Mutating a minibinder against a Bacteroides DMP19 protein

The target is a DNA mimic protein DMP19 C-terminal domain-containing protein from Bacteroides.

Target sequence: MLTWFLNLLGLKKNIGKGISEDYEPITQELIDATPEDELYTKIMWSLLSDEVWFSDSRKAFSLIYELDGEVCNGGFNQYYFNPSGEDRYEVEKALELIGAIDFSSLMRRANACYETIKPELEKFDDGTSENFSKSYEDNPLTEFDNEYYELNNGGRLFVLMSQFVKKHPQDFISK

Starting binder sequence: MDFYFFAINIRGFEDESPEERIKRLAILFMLVIRRYLRKIKSHSHGGGDDDDDLEKLLKRFEKTVEYYLDQIKELAEELE

Co-folded model of the target and the binder:
Amino acid sequence: MLTWFLNLLGLKKNIGKGISEDYEPITQELIDATPEDELYTKIMWSLLSDEVWFSDSRKAFSLIYELDGEVCNGGFNQYYFNPSGEDRYEVEKALELIGAIDFSSLMRRANACYETIKPELEKFDDGTSENFSKSYEDNPLTEFDNEYYELNNGGRLFVLMSQFVKKHPQDFISK
Amino acid sequence: MDFYFFAINIRGFEDESPEERIKRLAILFMLVIRRYLRKIKSHSHGGGDDDDDLEKLLKRFEKTVEYYLDQIKELAEELE
């Protein structure tokens, strides 16, 4: 999957020879043997290939991975501006499901803050990057970004996801 | 959207390699694409005639795609 994707973009030679084919069926043996700092990526790569099988656990992984990417890229403000923000309350449940209770508490408080300022933020949503950039000025969501970065020091959220896979392998094994 | 003003963030694991970051960004990019495509399809099937809403959605999609492709390209060049 990753090699195919990089070929599509014309970037494979820039990655070098060390990149192997990432797609493999998820098996109990793979779950048991894969370190916690690698397992979540293999699972996410598999989920992109499997569009027919759904579970609460697999949905939670997609939501949490998306949250992390958006917040790490442009903060909660970006998360809420993008379509990802439509599922903000499902993200609270997803974080609880994997045992990320401190992250779920943070998400709940950020969601409450967002609901308060949403009418003001909508004034900046005209499709231009100038107004999007202005939406960050004096934005109370910034404090939640800082808290998120402290909670997720060292990639702790992804470690929790990998630990969840090892405890619930049947939700992730390929069909 | 101008992600460069706000893109300086924690990338997860402290000693994460460029290859690992590319994998994470590629997966995120695929999830983001799938969301935008669903919204565009839903807008079309919803029978809406509001071209302004669709135009904003397409502009945001285009900028988002350009951003992720630029980030992946920069990381891939660091491997050379």

All structures and binding effects here come from computation, and none has been measured.

The first mutant is R60K, in the binder's third helix. R60 lies against the target's F81, hydrogen-bonds to its backbone and forms a salt bridge with D125. The mutant is a better predicted binder and becomes the running best. Lysine keeps the hydrogen bond and the salt bridge while settling against D125, so its slimmer tip may simply fit this spot better.

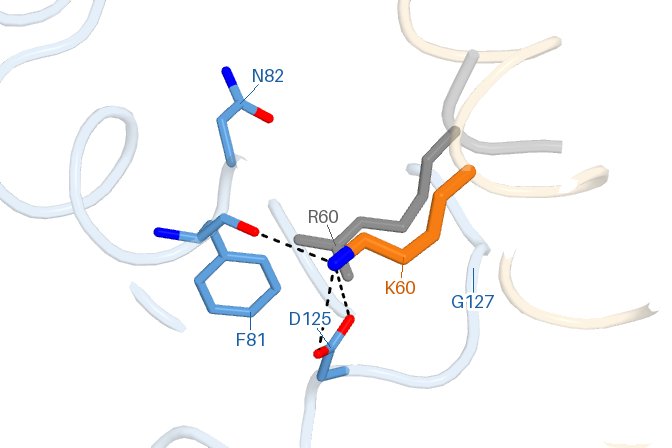
R60K beside the target's F81, N82, D125 and G127, with the old side chain in gray, the new one in orange and target residues in blue. Dashes in these pictures mark polar contacts in a single prediction; some don't hold up in repeat predictions, and the text doesn't count them.

E14V changes a residue in the loop after the binder's first helix, where the glutamate has no lasting contact with the target. The mutation is predicted to be neutral. Valine finds no partner either, which probably explains the indifference.

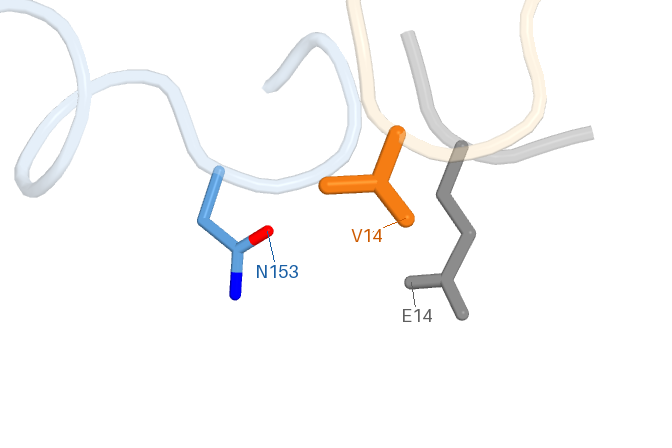
E14V with the target's N153.

Y67T replaces a third-helix tyrosine that hydrogen-bonds to the target's N73 and Q78. The prediction is essentially unchanged, and Y67 stays. Threonine makes no steady contact, so those bonds appear dispensable, perhaps because water serves exposed polar groups about as well.

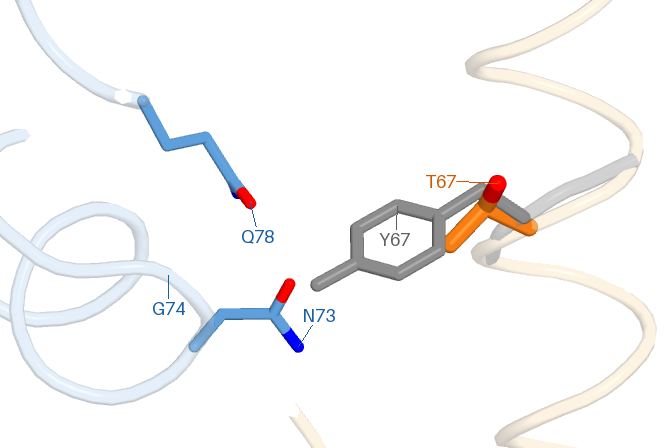
Y67T with the target's N73, G74 and Q78.

Next comes R35F+Y68I+L79I. R35, in the second helix, forms salt bridges with the target's E66 and D87 and rests against P83 and S84. In the third helix, Y68 hydrogen-bonds to the target's E70 and Q78, and L79 grazes N14. This mutant is expected to be a much weaker binder. None of the new side chains holds a contact, and the binder shifts. Stripping polar partners from an acidic surface is a plausible cause, though the mutations cannot be judged separately.

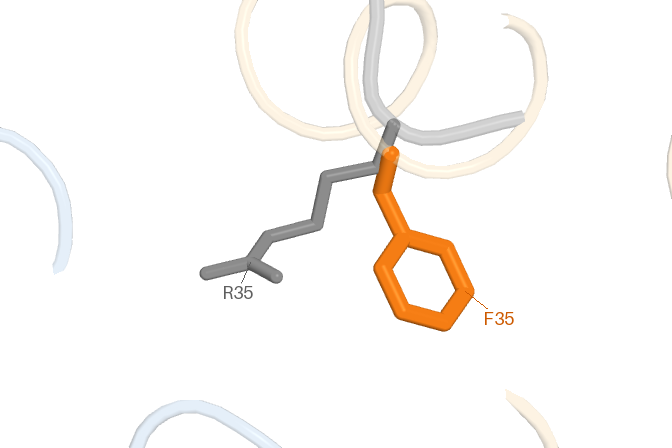
R35F, with the old binder overlaid on the new pose and no target residue near enough to draw.

In F5L+E19D+Y36H, the first-helix F5 and second-helix E19 start without steady contacts, while Y36, also in the second helix, sits against the target's P83. The predicted effect is negative. H36 still meets P83, D19 brushes the target's I15 and G18, and L5 has no partner. Elsewhere, the binder's R24 loses its salt bridge to D68, but the contacts point to no single culprit.

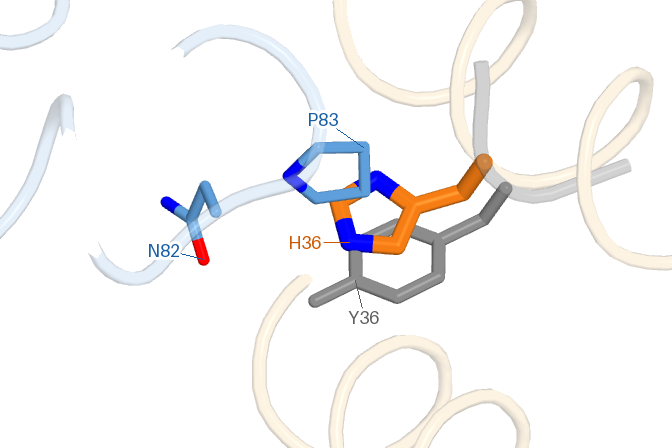
Y36H with the target's N82 and P83.

R11I+R24F+L69G alters the loop, the second helix and the third. R11 leans on the target's Y149, R24 pairs with D68 and touches F158, and L69 only skims the target's F5. The mutant comes out level in the prediction and is set aside. I11 meets the target's C72, F24 lies against Y65, G69 and F158, and the new glycine just reaches L11. Added nonpolar contact may offset the lost salt bridge.

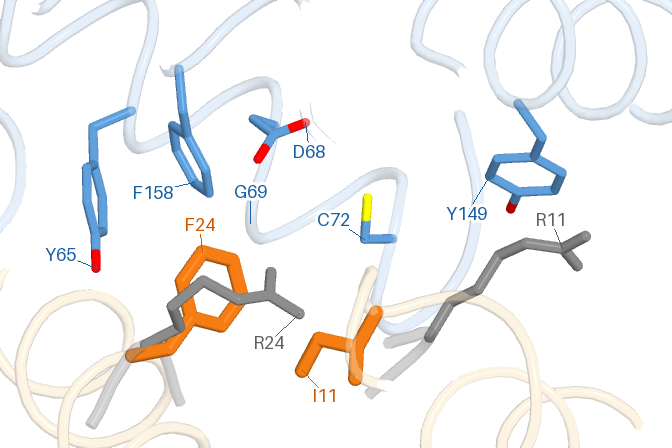
R24F and R11I with the target's Y65, D68, G69, C72, Y149 and F158.

F13Y adds a hydroxyl to a loop residue that has no steady contact in the running best. It comes out ahead in the prediction and is carried forward with R60K. Y13 hydrogen-bonds to the target's D68 and nestles against C72. The binder shifts, and its R24 trades D68 and F158 for Y65. The hydroxyl likely anchors the ring to a carboxylate in a way phenylalanine cannot.

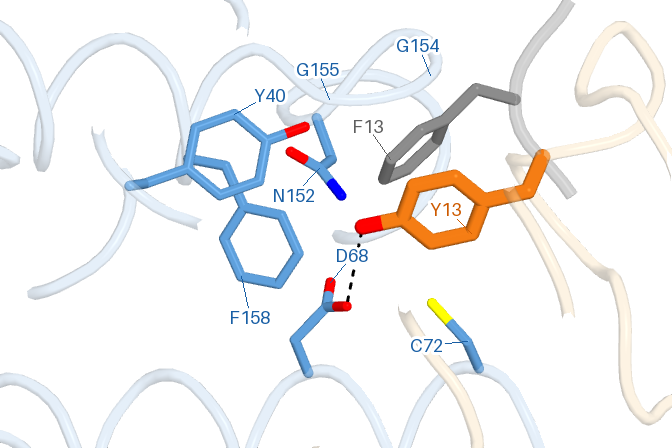
F13Y with the target's Y40, D68, C72, N152, G154, G155 and F158.

L28T puts a smaller, more polar residue in the second helix, where leucine covers the target's G69. The predicted effect is negligible, so the running best stands. Threonine covers the same glycine, suggesting that leucine's extra bulk adds little.

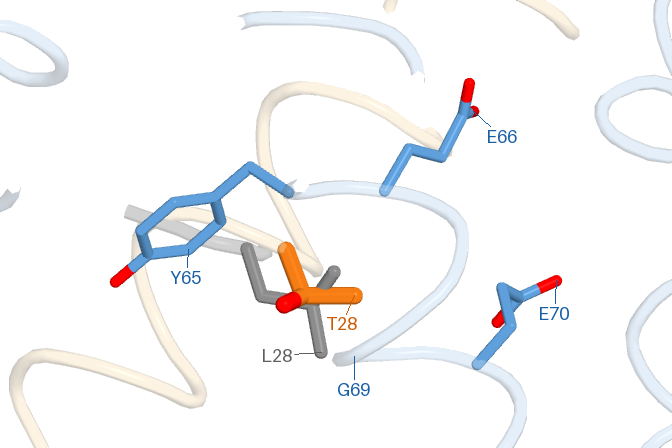
L28T with the target's Y65, E66, G69 and E70.

A7S changes a first-helix alanine with no regular partner on the target. The mutant is neither a better nor a poorer predicted binder. Serine only just reaches the target's N73, probably too lightly to matter.

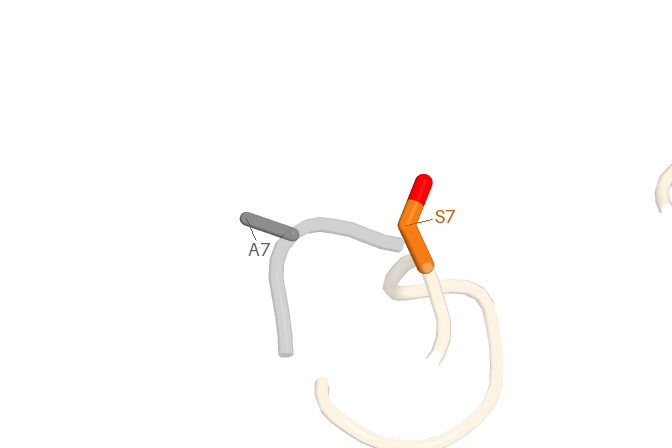
A7S, with the old binder superposed on the new pose and no target residue within drawing range.

N9F+L31H+Y36L follows. N9, in the first helix, touches the target's N73. In the second, L31 sits among the target's M44, L48 and Y65, and Y36 rests on P83. The mutant falls far behind in the prediction. F9 and L36 keep their predecessors' partners, while H31 hydrogen-bonds to the M44 backbone, touches L47 and L48, and leaves Y65. The binder moves, and its I27 parts from L48. A rigid polar ring may fit this greasy patch badly, but the other mutations could share the blame.

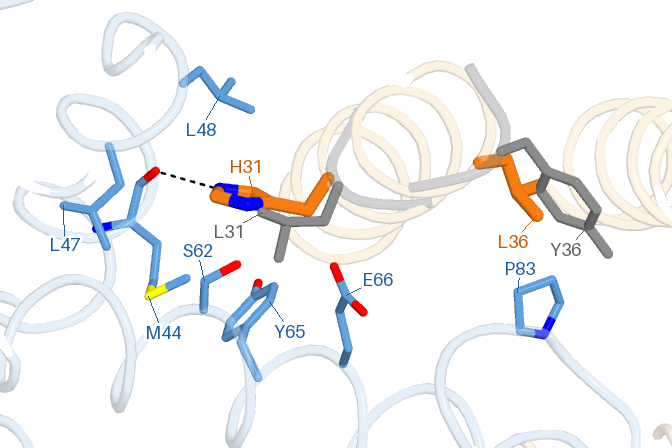
L31H and Y36L with the target's M44, L47, L48, S62, Y65, E66 and P83.

R11E+L28T+R35K revisits the residues that contact the target's Y149, its G69 and its acidic pair E66 and D87, respectively. The combination is predicted to be neutral and is not kept. E11 grazes C72 and Y149, T28 stays over G69, and K35 preserves both salt bridges. Either basic side chain therefore seems workable at position 35.

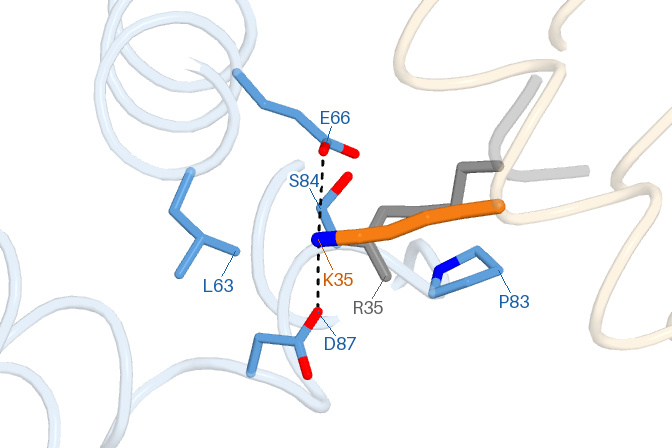
R35K with the target's L63, E66, P83, S84 and D87.

Y36W enlarges the ring that rests on the target's P83. Predicted binding hardly moves, and tyrosine remains. Tryptophan lies on the same proline and gains no new partner, so its added surface seems to go unused.

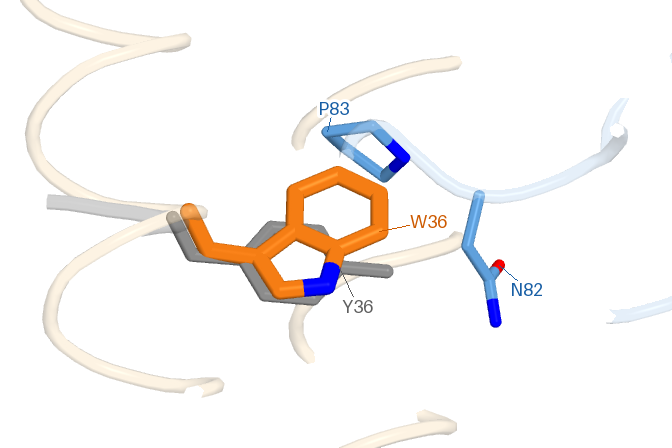
Y36W with the target's N82 and P83.

In R11L+R24I+L79E, the outgoing residues touch the target's Y149, Y65 and I15, in that order. The set is predicted to be deleterious. L11 keeps Y149 and gains a backbone hydrogen bond with C72, I24 moves to F158, and E79 leaves I15, merely brushing N14. The binder also shifts. Weaker nonpolar contact at Y65 and I15 may be responsible, though no mutation is isolated.

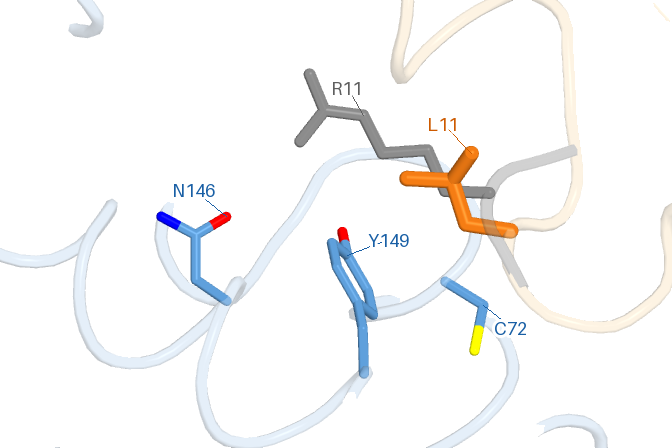
R11L with the target's C72, N146 and Y149.

L28T+L31Q+K63I spans the second and third helices. L28 covers the target's G69, L31 contacts M44, L48 and Y65, and K63 hydrogen-bonds to S129. This mutant is expected to be a stronger binder and takes over as the running best. T28 remains on G69. Q31 touches the target's M44 and E66 and hydrogen-bonds to both the side chain and backbone of S62, while I63 fits against F81, G127, T128 and S129. Flexible glutamine may reach polar partners that histidine did not, and isoleucine offers F81 a nonpolar surface. Since L28T alone was neutral, the gain probably involves one or both of the others.

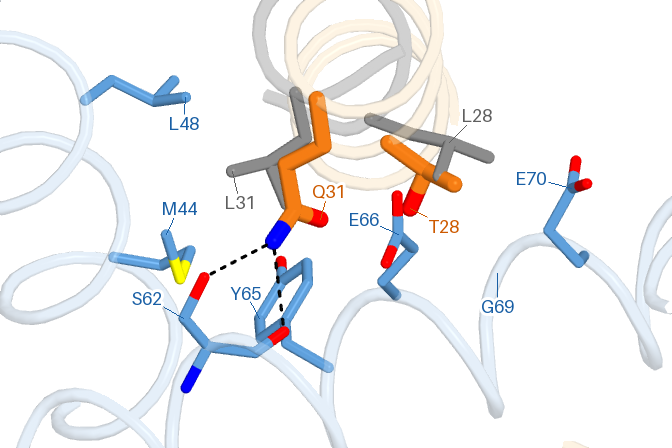
L31Q and L28T with the target's M44, L48, S62, Y65, E66, G69 and E70.

F5K introduces a charge in the binder's first helix, where the phenylalanine currently has no steady target contact. The predicted effect is neutral, and the mutation is dropped. The binder shifts and loses some contacts elsewhere, but lysine, like the ring it replaces, stays clear of the target.

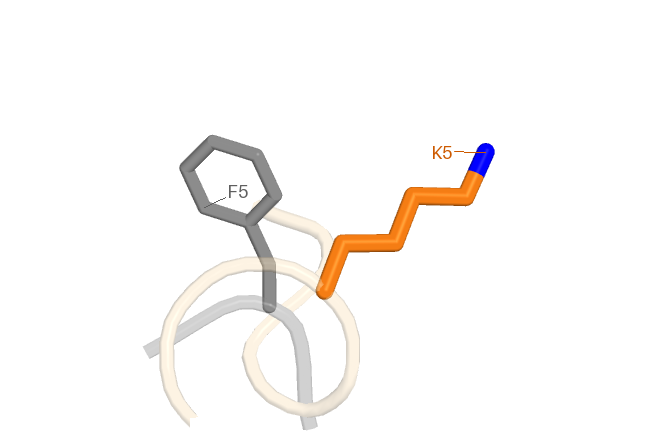
F5K, with no target residue close enough to show.

The best design overall carries F13Y+L28T+L31Q+R60K+K63I. It is a far better predicted binder than the start, and its interface is modelled with confidence.

Final binder sequence: MDFYFFAINIRGYEDESPEERIKRLAITFMQVIRRYLRKIKSHSHGGGDDDDDLEKLLKKFEITVEYYLDQIKELAEELE

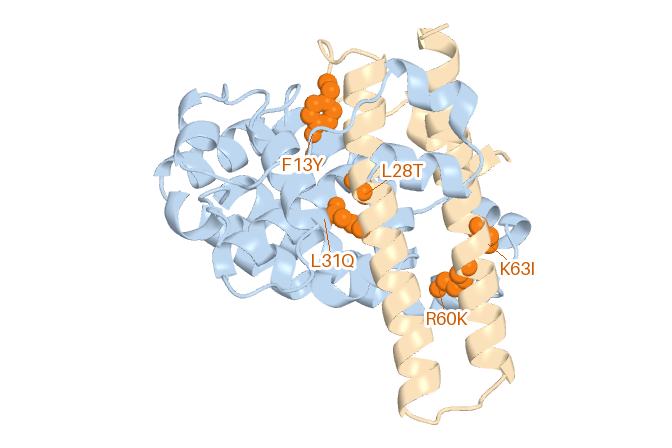
The final complex, with the target in pale blue, the binder in pale orange and side chains that differ from the start as orange spheres.

Against this target, the predictions favor a nonpolar center ringed by well-placed polar groups. The binder's I27 and M30 cover the target's patch around M44, W45, L48 and Y65, and its F29 and I33 meet the target's F5, though none of these was mutated. The clearest preferences are tyrosine at 13, bonding to the target's D68, and lysine at 60, between F81 and D125. Glutamine at 31 facing S62 and isoleucine at 63 facing F81 are favored as part of a set. Position 35 appears to want a positive charge for the target's E66 and D87, and position 36 accepts tyrosine or tryptophan over P83.

Binder positions 5, 7, 14, 28 and 67 tolerate the single mutations tried, without predicted gain. The predictions argue most strongly against making 35 and 68 nonpolar together and against the combination with histidine at 31. They also disfavor the sets that put histidine at 36 or glutamate at 79. Each of these warnings rests on a multiple mutant, so it applies more firmly to the combination than to any one residue.